# Substitutions at the interface of a minibinder with MutT

## The starting design

The starting design was a helical minibinder of 85 residues that faced its target, the DNA mismatch repair protein MutT from Lactobacillales, with helices 1, 3 and 4. All structures and binding outcomes described here were computed, not measured.

Target sequence: MASKKLRYTNPSAGILILTRKLGGQKQVLLQHRGQTEMLANKWDCISGHVEAQETVRQAMVREVYEELGILIQADDLEFVGLTHLRLDDETTYYNIYLTTDRFVGTPHIMETDKHDDLKWVNLTDLPTMADEIVQNRYEAIQHLGQPPFYSEEGFV

Starting design: SERRRRIYRRTFRVLREFDDAEAVIERLRENYPEDYKEYLKVALALAIERLLEVIPYEEAQRRFDEAQELDTPEEIEEAIREAMA

The predicted pose of the binder on its target:
């Protein structure tokens, strides 16, 4: 019986830069990583793996509902950039950064096993906490409003 | 969680297959009697998400807030019917 050829594959993850305006200030939502996660005690963006038979935008719609209890639309998500990331000899990712300022609901932590806090941070205040934010998330947030970026990290 | 992800995925497929509220409710009741109320809550949330194409976000916010106060399967079923009408 003929079988489909296998190709090398990487997991893909979506990373959401969720923003809002409040009192004339543009803010980004950050999640605090708990002690049991890689990069513990750093501020992060909501993210999640892309599963079979969904697009990265659909994955973000699902992830924000599951993790924050809010609704967003896939068509409102704008592309910010992509990082080809090597974590170790056997693990590489395509991290796809997306952004929107349109959502329904009030973000709250639905499950506390990975993240223990949420915070809306003024974009103008981010530099004061840059070393407390996961570095590639901080860098991606700085690209909002610019042409989409491509980067490679962790390769020799 | 894997449980929440499974419920979300299954409900999403049902709403992609059926545009009619009664068909959605019947499929969820038939296939997923365990956790039925949670399936209904996800279905209502996804139905409200669809409405965002035709109603203002402030109105969707109000409906979503009201939906979270519903407690019985019968209340949630009726809200699904209204959202998908």
């Amino acid at each position: 019986m003929a079988s489909k050829k296998l190709r090398y594959t990487n997991p893909s993850a979506g990373i959401l830069i969720l923003t809002r305006k409040l009192g004339g200030q543009k803010q980004v939502l950050l999640q605090h990583r708990g002690q049991t996660e890689m990069l513990a005690n750093k501020w992060d963006c909501i993210s999640g793996h892309v599963e079979a038979q969904e697009t990265v935008r659909q994955a973000m719609v699902r992830e924000v509902y599951e993790e924050l209890g809010i609704l967003i639309q896939a068509d409102d998500l704008e592309f910010v950039g992509l990082t080809h990331l090597r974590l170790d000899d056997e693990t590489t990712y395509y991290n796809i950064y997306l952004t929107t300022d349109r959502f329904v609901g009030t973000p709250h932590i639905m499950e506390t096993d990975k993240h223990d806090d949420l915070k809306w941070v003024n974009l103008t205040d981010l530099p004061t906490m840059a070393d407390e934010i996961v570095q590639n998330r901080y860098e991606a947030i700085q690209h909002l409003g610019q042409p989409p970026f491509y980067s490679e990290e962790g390769f020799v | 969680s894997e449980r929440r992800r499974r419920i979300y995925r299954r409900t999403f497929r049902v709403l992609r297959e059926f545009d009619d509220a009664e068909a959605v409710i019947e499929r969820l009741r038939e296939n997923y009697p365990e956790d039925y109320k949670e399936y209904l809550k996800v279905a209502l949330a996804l139905a409200i998400e669809r409405l965002l194409e035709v109603i203002p976000y402030e109105e969707a916010q109000r409906r979503f807030d009201e939906a979270q106060e519903l407690d019985t399967p019968e209340e949630i079923e009726e809200a699904i019917r209204e959202a998908m009408a």

Helix 1 of the binder met a largely acidic surface: R4 formed a salt bridge with target E111, R5 paired with target E51, E63 and E66, and Y8 lay against target R62 and Y65. Helix 3 ran across target Y65, L71 and Q73. On helix 4, Y57, Q61 and F64 gathered around the target loop containing V104 and G105.

## Helices 1 and 3 and the adjoining loop

Step 1 introduced E49I, and predicted affinity was higher. On helix 3, the glutamate had made only a backbone hydrogen bond to target Q73. Isoleucine kept that bond and also packed against target L71 and Q73, suggesting that a nonpolar side chain made better use of the surface beside the leucine. The substitution was carried forward.

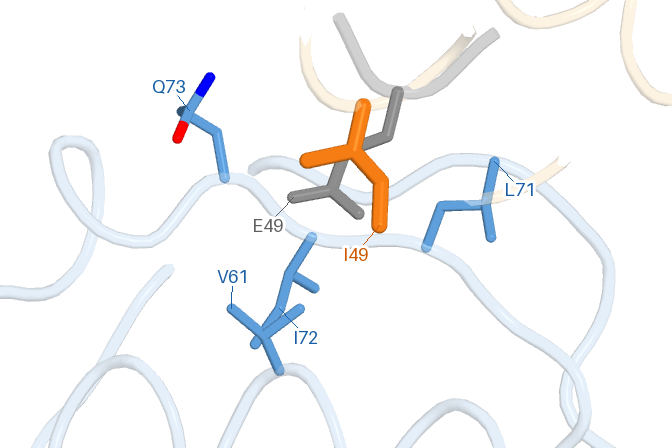
E49I is shown near target V61, L71, I72 and Q73, with the old side chain in gray, the new one in orange and target residues in blue. Only one of the repeated predictions is pictured each time, with dashes for its possible hydrogen bonds; the description keeps to bonds found in a majority of the models.

With R9F/E53P in step 2, the design was more likely to bind, by the model. Binder R9 on helix 1 had only grazed target E51, whereas F9 lay against target E51, E54 and R62. An aromatic ring can cover the aliphatic stems of such charged residues without bringing a positive charge near the arginine. In the loop after helix 3, P53 sat more closely on target Q73 than the glutamate had. The two contributions were not separated, and both substitutions were kept.

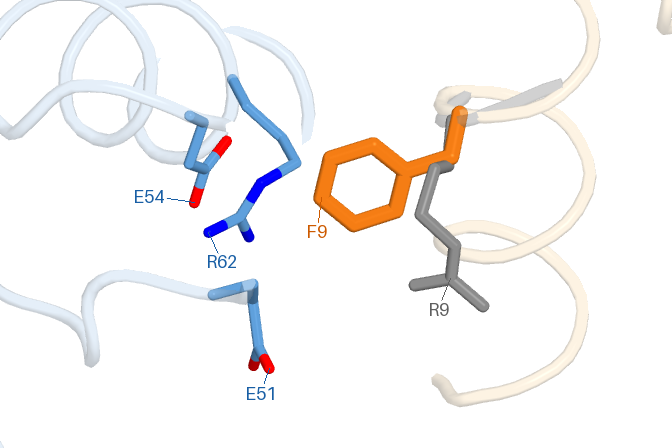
R9F is shown beside target E51, E54 and R62.

Step 3 tried Y8D/L52S, and the predicted effect was strongly negative. Binder Y8 had rested on target R62 and Y65, and binder L52 on target I72 and Q73. The variant could not be placed reliably on the target, so its contacts were unknown. Exchanging two large packing residues for small polar ones plausibly removed support from both helices, and the pair was discarded.

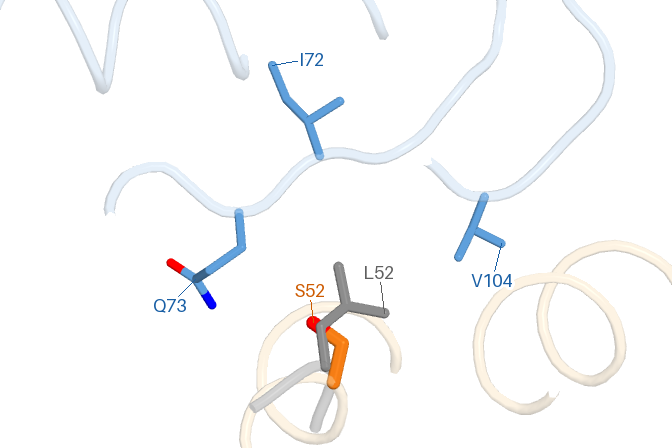
L52S is shown near target I72, Q73 and V104, with the variant laid onto the earlier design's pose.

## Around target Y65 and L71

R16Y/A45Y/I49T/F64L, in step 4, gave much lower predicted affinity than the best design so far. Binder T49 kept the backbone bond to target Q73 but lost the packing on target L71, and binder L64 no longer reached target G69 or G105. Binder Y45 touched target Y65 as the alanine had, while Y16 gave up a marginal contact with target Q53. Thinner packing around target L71 was a likely cause, although no single substitution could be blamed. None was retained.

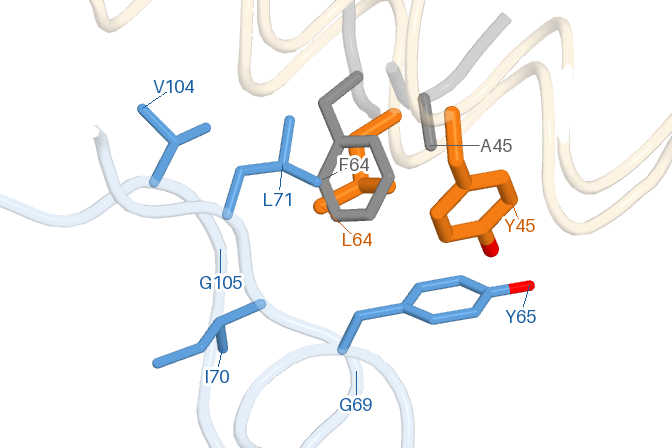
F64L and A45Y are shown with target Y65, G69, I70, L71, V104 and G105.

Step 5, Y8W/T11A, left predicted affinity about the same. The larger ring of binder W8 kept the contacts with target R62 and Y65 and extended to target V61. Binder position 11 had no lasting contact before or after. The added packing brought no evident net benefit in this pairing, and the best design so far was unchanged.

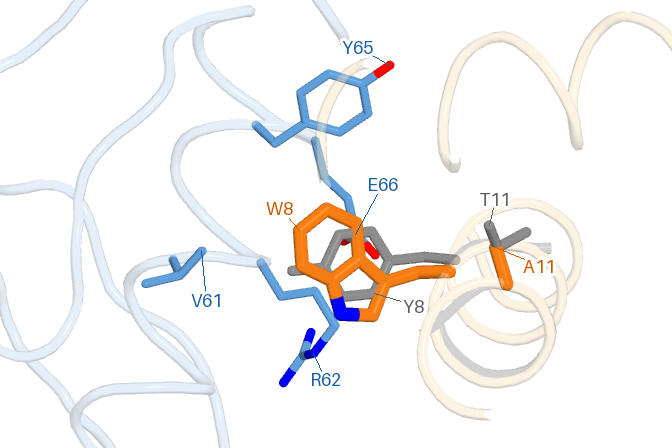
Y8W and T11A are shown with target V61, R62, Y65 and E66.

For K41R/D71E in step 6, the predicted effect was roughly neutral. Both substitutions preserved charge at peripheral binder positions: residue 41 only brushed target Y65 in either form, and loop residue 71 made no steady contact. Neither was adopted.

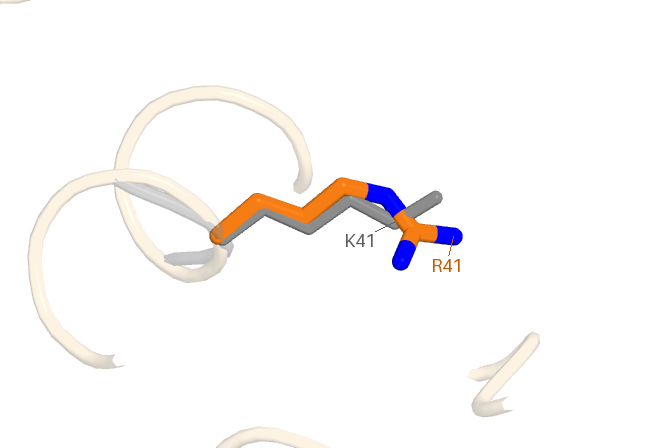
K41R is shown with no target residue close enough to be drawn.

Step 7 combined I49L/F64L, which made the design far less likely to bind, by the model. Binder L49 packed against target L71, I72 and Q73 but lacked the backbone bond to Q73. Binder L64 again lost target G69 and G105. Glycines leave the backbone exposed, and a flat ring probably covered it better than a shorter, branched side chain. Either substitution could have contributed, and both were dropped.

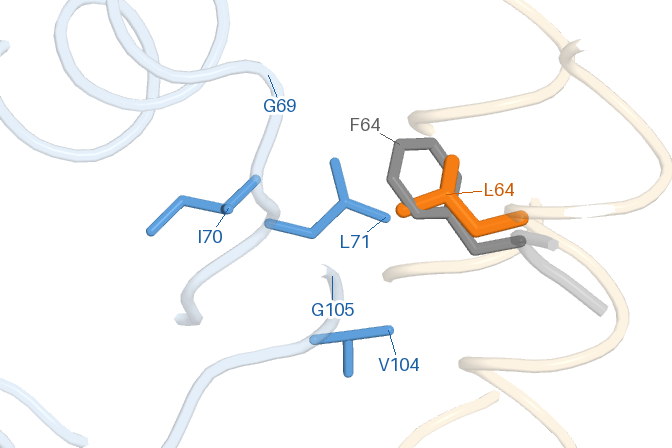
F64L is shown among target G69, I70, L71, V104 and G105.

## The target surface from R102 to E111

In step 8, Y57R alone made little difference to predicted affinity. The tyrosine on helix 4 had hydrogen-bonded to target D76 and packed against target R102, F103 and V104, while the arginine only skimmed target D101, R102 and F103. The contacts did not explain this tolerance. The design retained Y57.

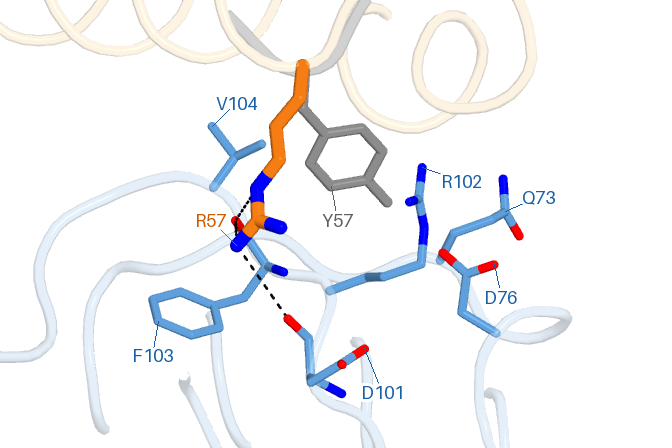
Y57R is shown with target Q73, D76, D101, R102, F103 and V104.

Step 9 made the single substitution Q61F, and the predicted effect was negative. Binder Q61 had rested on target V104 and hydrogen-bonded to the backbone of target G105. Phenylalanine touched both residues but had no side-chain group to make that bond, which suggested that the polar interaction was worth more than added bulk. Q61 stayed.

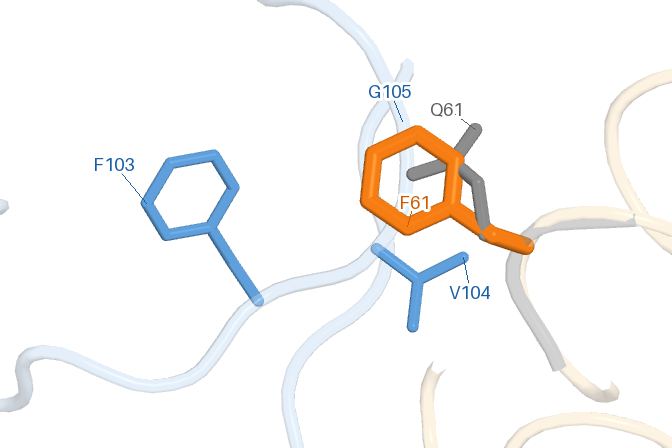
Q61F is shown beside target F103, V104 and G105.

After R4Y/V42I in step 10, the design was about as likely to bind as before, by the model. Binder position 4 traded a salt bridge with target E111 and a hydrogen bond to the backbone of target E66 for packing on target Y65 and E66. Binder I42 made weaker contact with target Y65 than the valine had, and binder Y8 lost its packing there. Gains and losses may have balanced, and the pair was not carried forward.

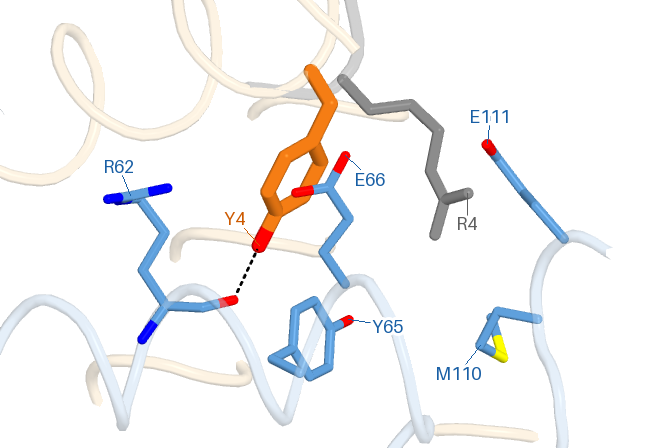
R4Y is shown with target R62, Y65, E66, M110 and E111.

## Helix 4 and helix 1 on either side of target Y65

Step 11 introduced F64K, and predicted affinity was lower. The lysine still lay along target L71, V104 and G105, and it formed a hydrogen bond to the backbone of target G69, where the ring had packed. That bond apparently did not make up for losing the ring and placing a charge in a mostly nonpolar site. The binder kept F64.

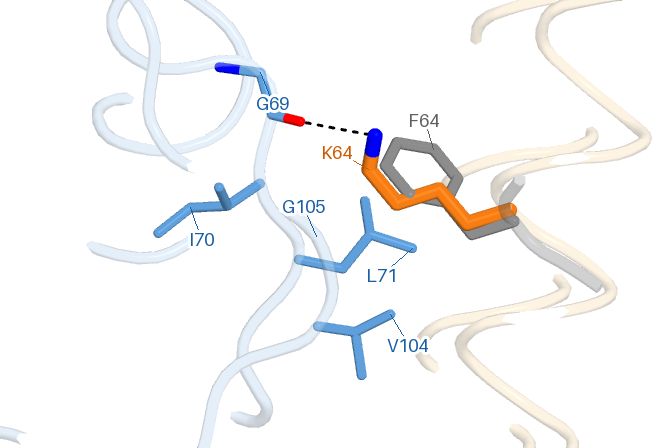
F64K is shown among target G69, I70, L71, V104 and G105.

The predicted effect of F9R/K41M, in step 12, was negative. Restoring arginine at binder position 9 removed the packing on target E51, E54 and R62, whereas binder M41 remained as marginal to target Y65 as the lysine had been. This pointed to the loss of the ring, consistent with step 2, although neither step isolated it. Both substitutions were set aside.

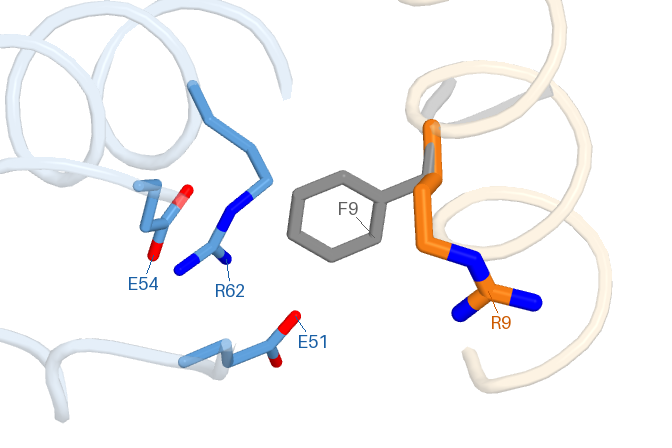
F9R is shown beside target E51, E54 and R62.

Step 13 paired F9N/F64L, and predicted affinity was much lower. Binder N9 scarcely reached target E51 and R62, and L64 once more fell short of target G69 and G105. Contacts on helix 3 also shifted, with I48 leaving target L71 and I49 losing its backbone bond to target Q73. Removing rings from two separate patches may have unsettled the interface as a whole. The variant was discarded.

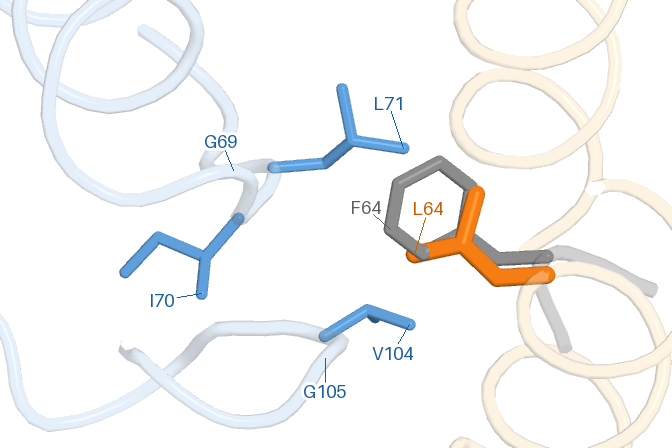
F64L is shown with target G69, I70, L71, V104 and G105.

With V42M/Q61I in step 14, the design was much less likely to bind, by the model. Binder M42 still packed against target Y65, but I61 lost the bond to the backbone of target G105 and hardly touched target V104. On the binder's other side, S1 and R4 lost hydrogen bonds to target E111 and E66, respectively, and Y8 came away from target Y65. The result agreed with step 9 on the value of Q61, though M42 may have added to the damage. Neither substitution was kept.

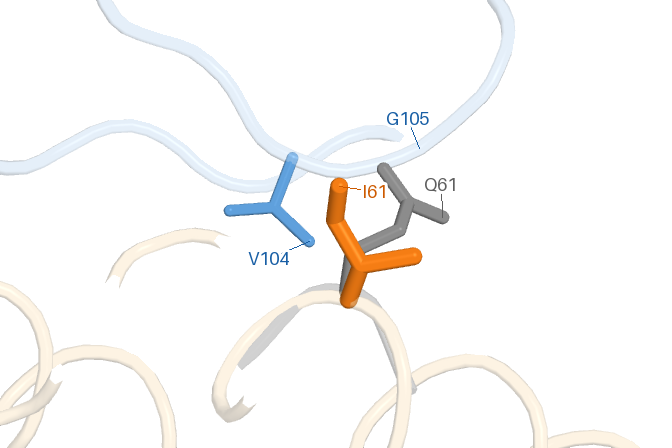
Q61I is shown beside target V104 and G105.

Step 15 introduced Y8W/Y39S/A67Q/L70A, and the predicted effect was positive. Binder Q67 on helix 4 formed a hydrogen bond with target Y65, where the alanine had made no steady contact. Binder W8 added target V61 to its neighbors, and F64 gained packing on target I70. Binder positions 39 and 70 had no lasting target contact in either form. Because Y8W had been part of a neutral pair in step 5, the new hydrogen bond was a plausible contributor, but it was not tested alone. All four substitutions were carried forward.

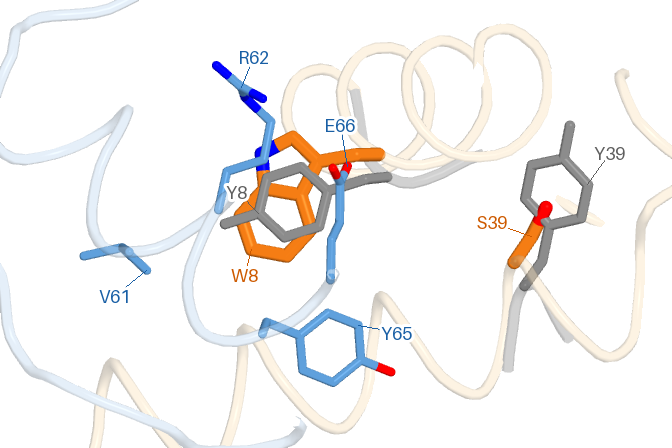
Y8W and Y39S are shown with target V61, R62, Y65 and E66.

## The whole interface

The best design overall came from step 15 and carried Y8W/R9F/Y39S/E49I/E53P/A67Q/L70A. Its predicted affinity was much higher than that of the starting design, and its interface was modelled with confidence.

Final design: SERRRRIWFRTFRVLREFDDAEAVIERLRENYPEDYKESLKVALALAIIRLLPVIPYEEAQRRFDEQQEADTPEEIEEAIREAMA

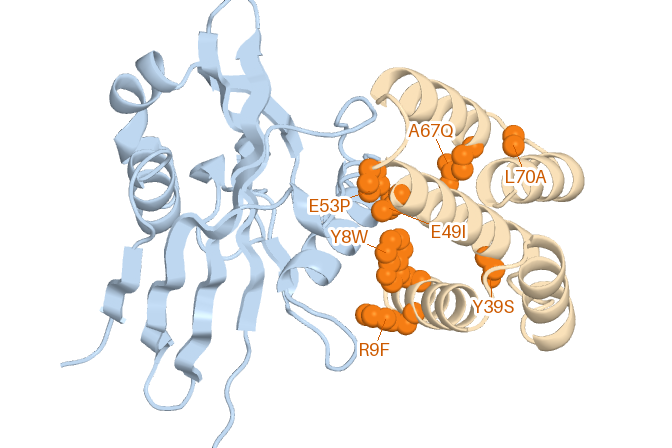
The final complex is shown with the target in pale blue, the binder in pale orange and the side chains that differ from the start as orange spheres.

The predictions favored a binder that covered the nonpolar patch around target L71 and V104, with phenylalanine at binder position 64 and isoleucine at 49, supported by I48 and L52. On helix 1 they favored aromatic rings around target R62: tyrosine or tryptophan at position 8 and phenylalanine at 9. They also favored glutamine at binder position 61, bonded to the backbone of target G105, and, less certainly, glutamine at 67, bonded to target Y65. Binder positions 4, 57 and 71 tolerated the replacements tried.

By the same predictions, the changes to avoid were lysine at binder position 64 and a nonpolar residue at 61. Leucine at 64, polar residues at 9, and small polar residues at 8 and 52 also accompanied lower predicted affinity, although each was tried only alongside other substitutions.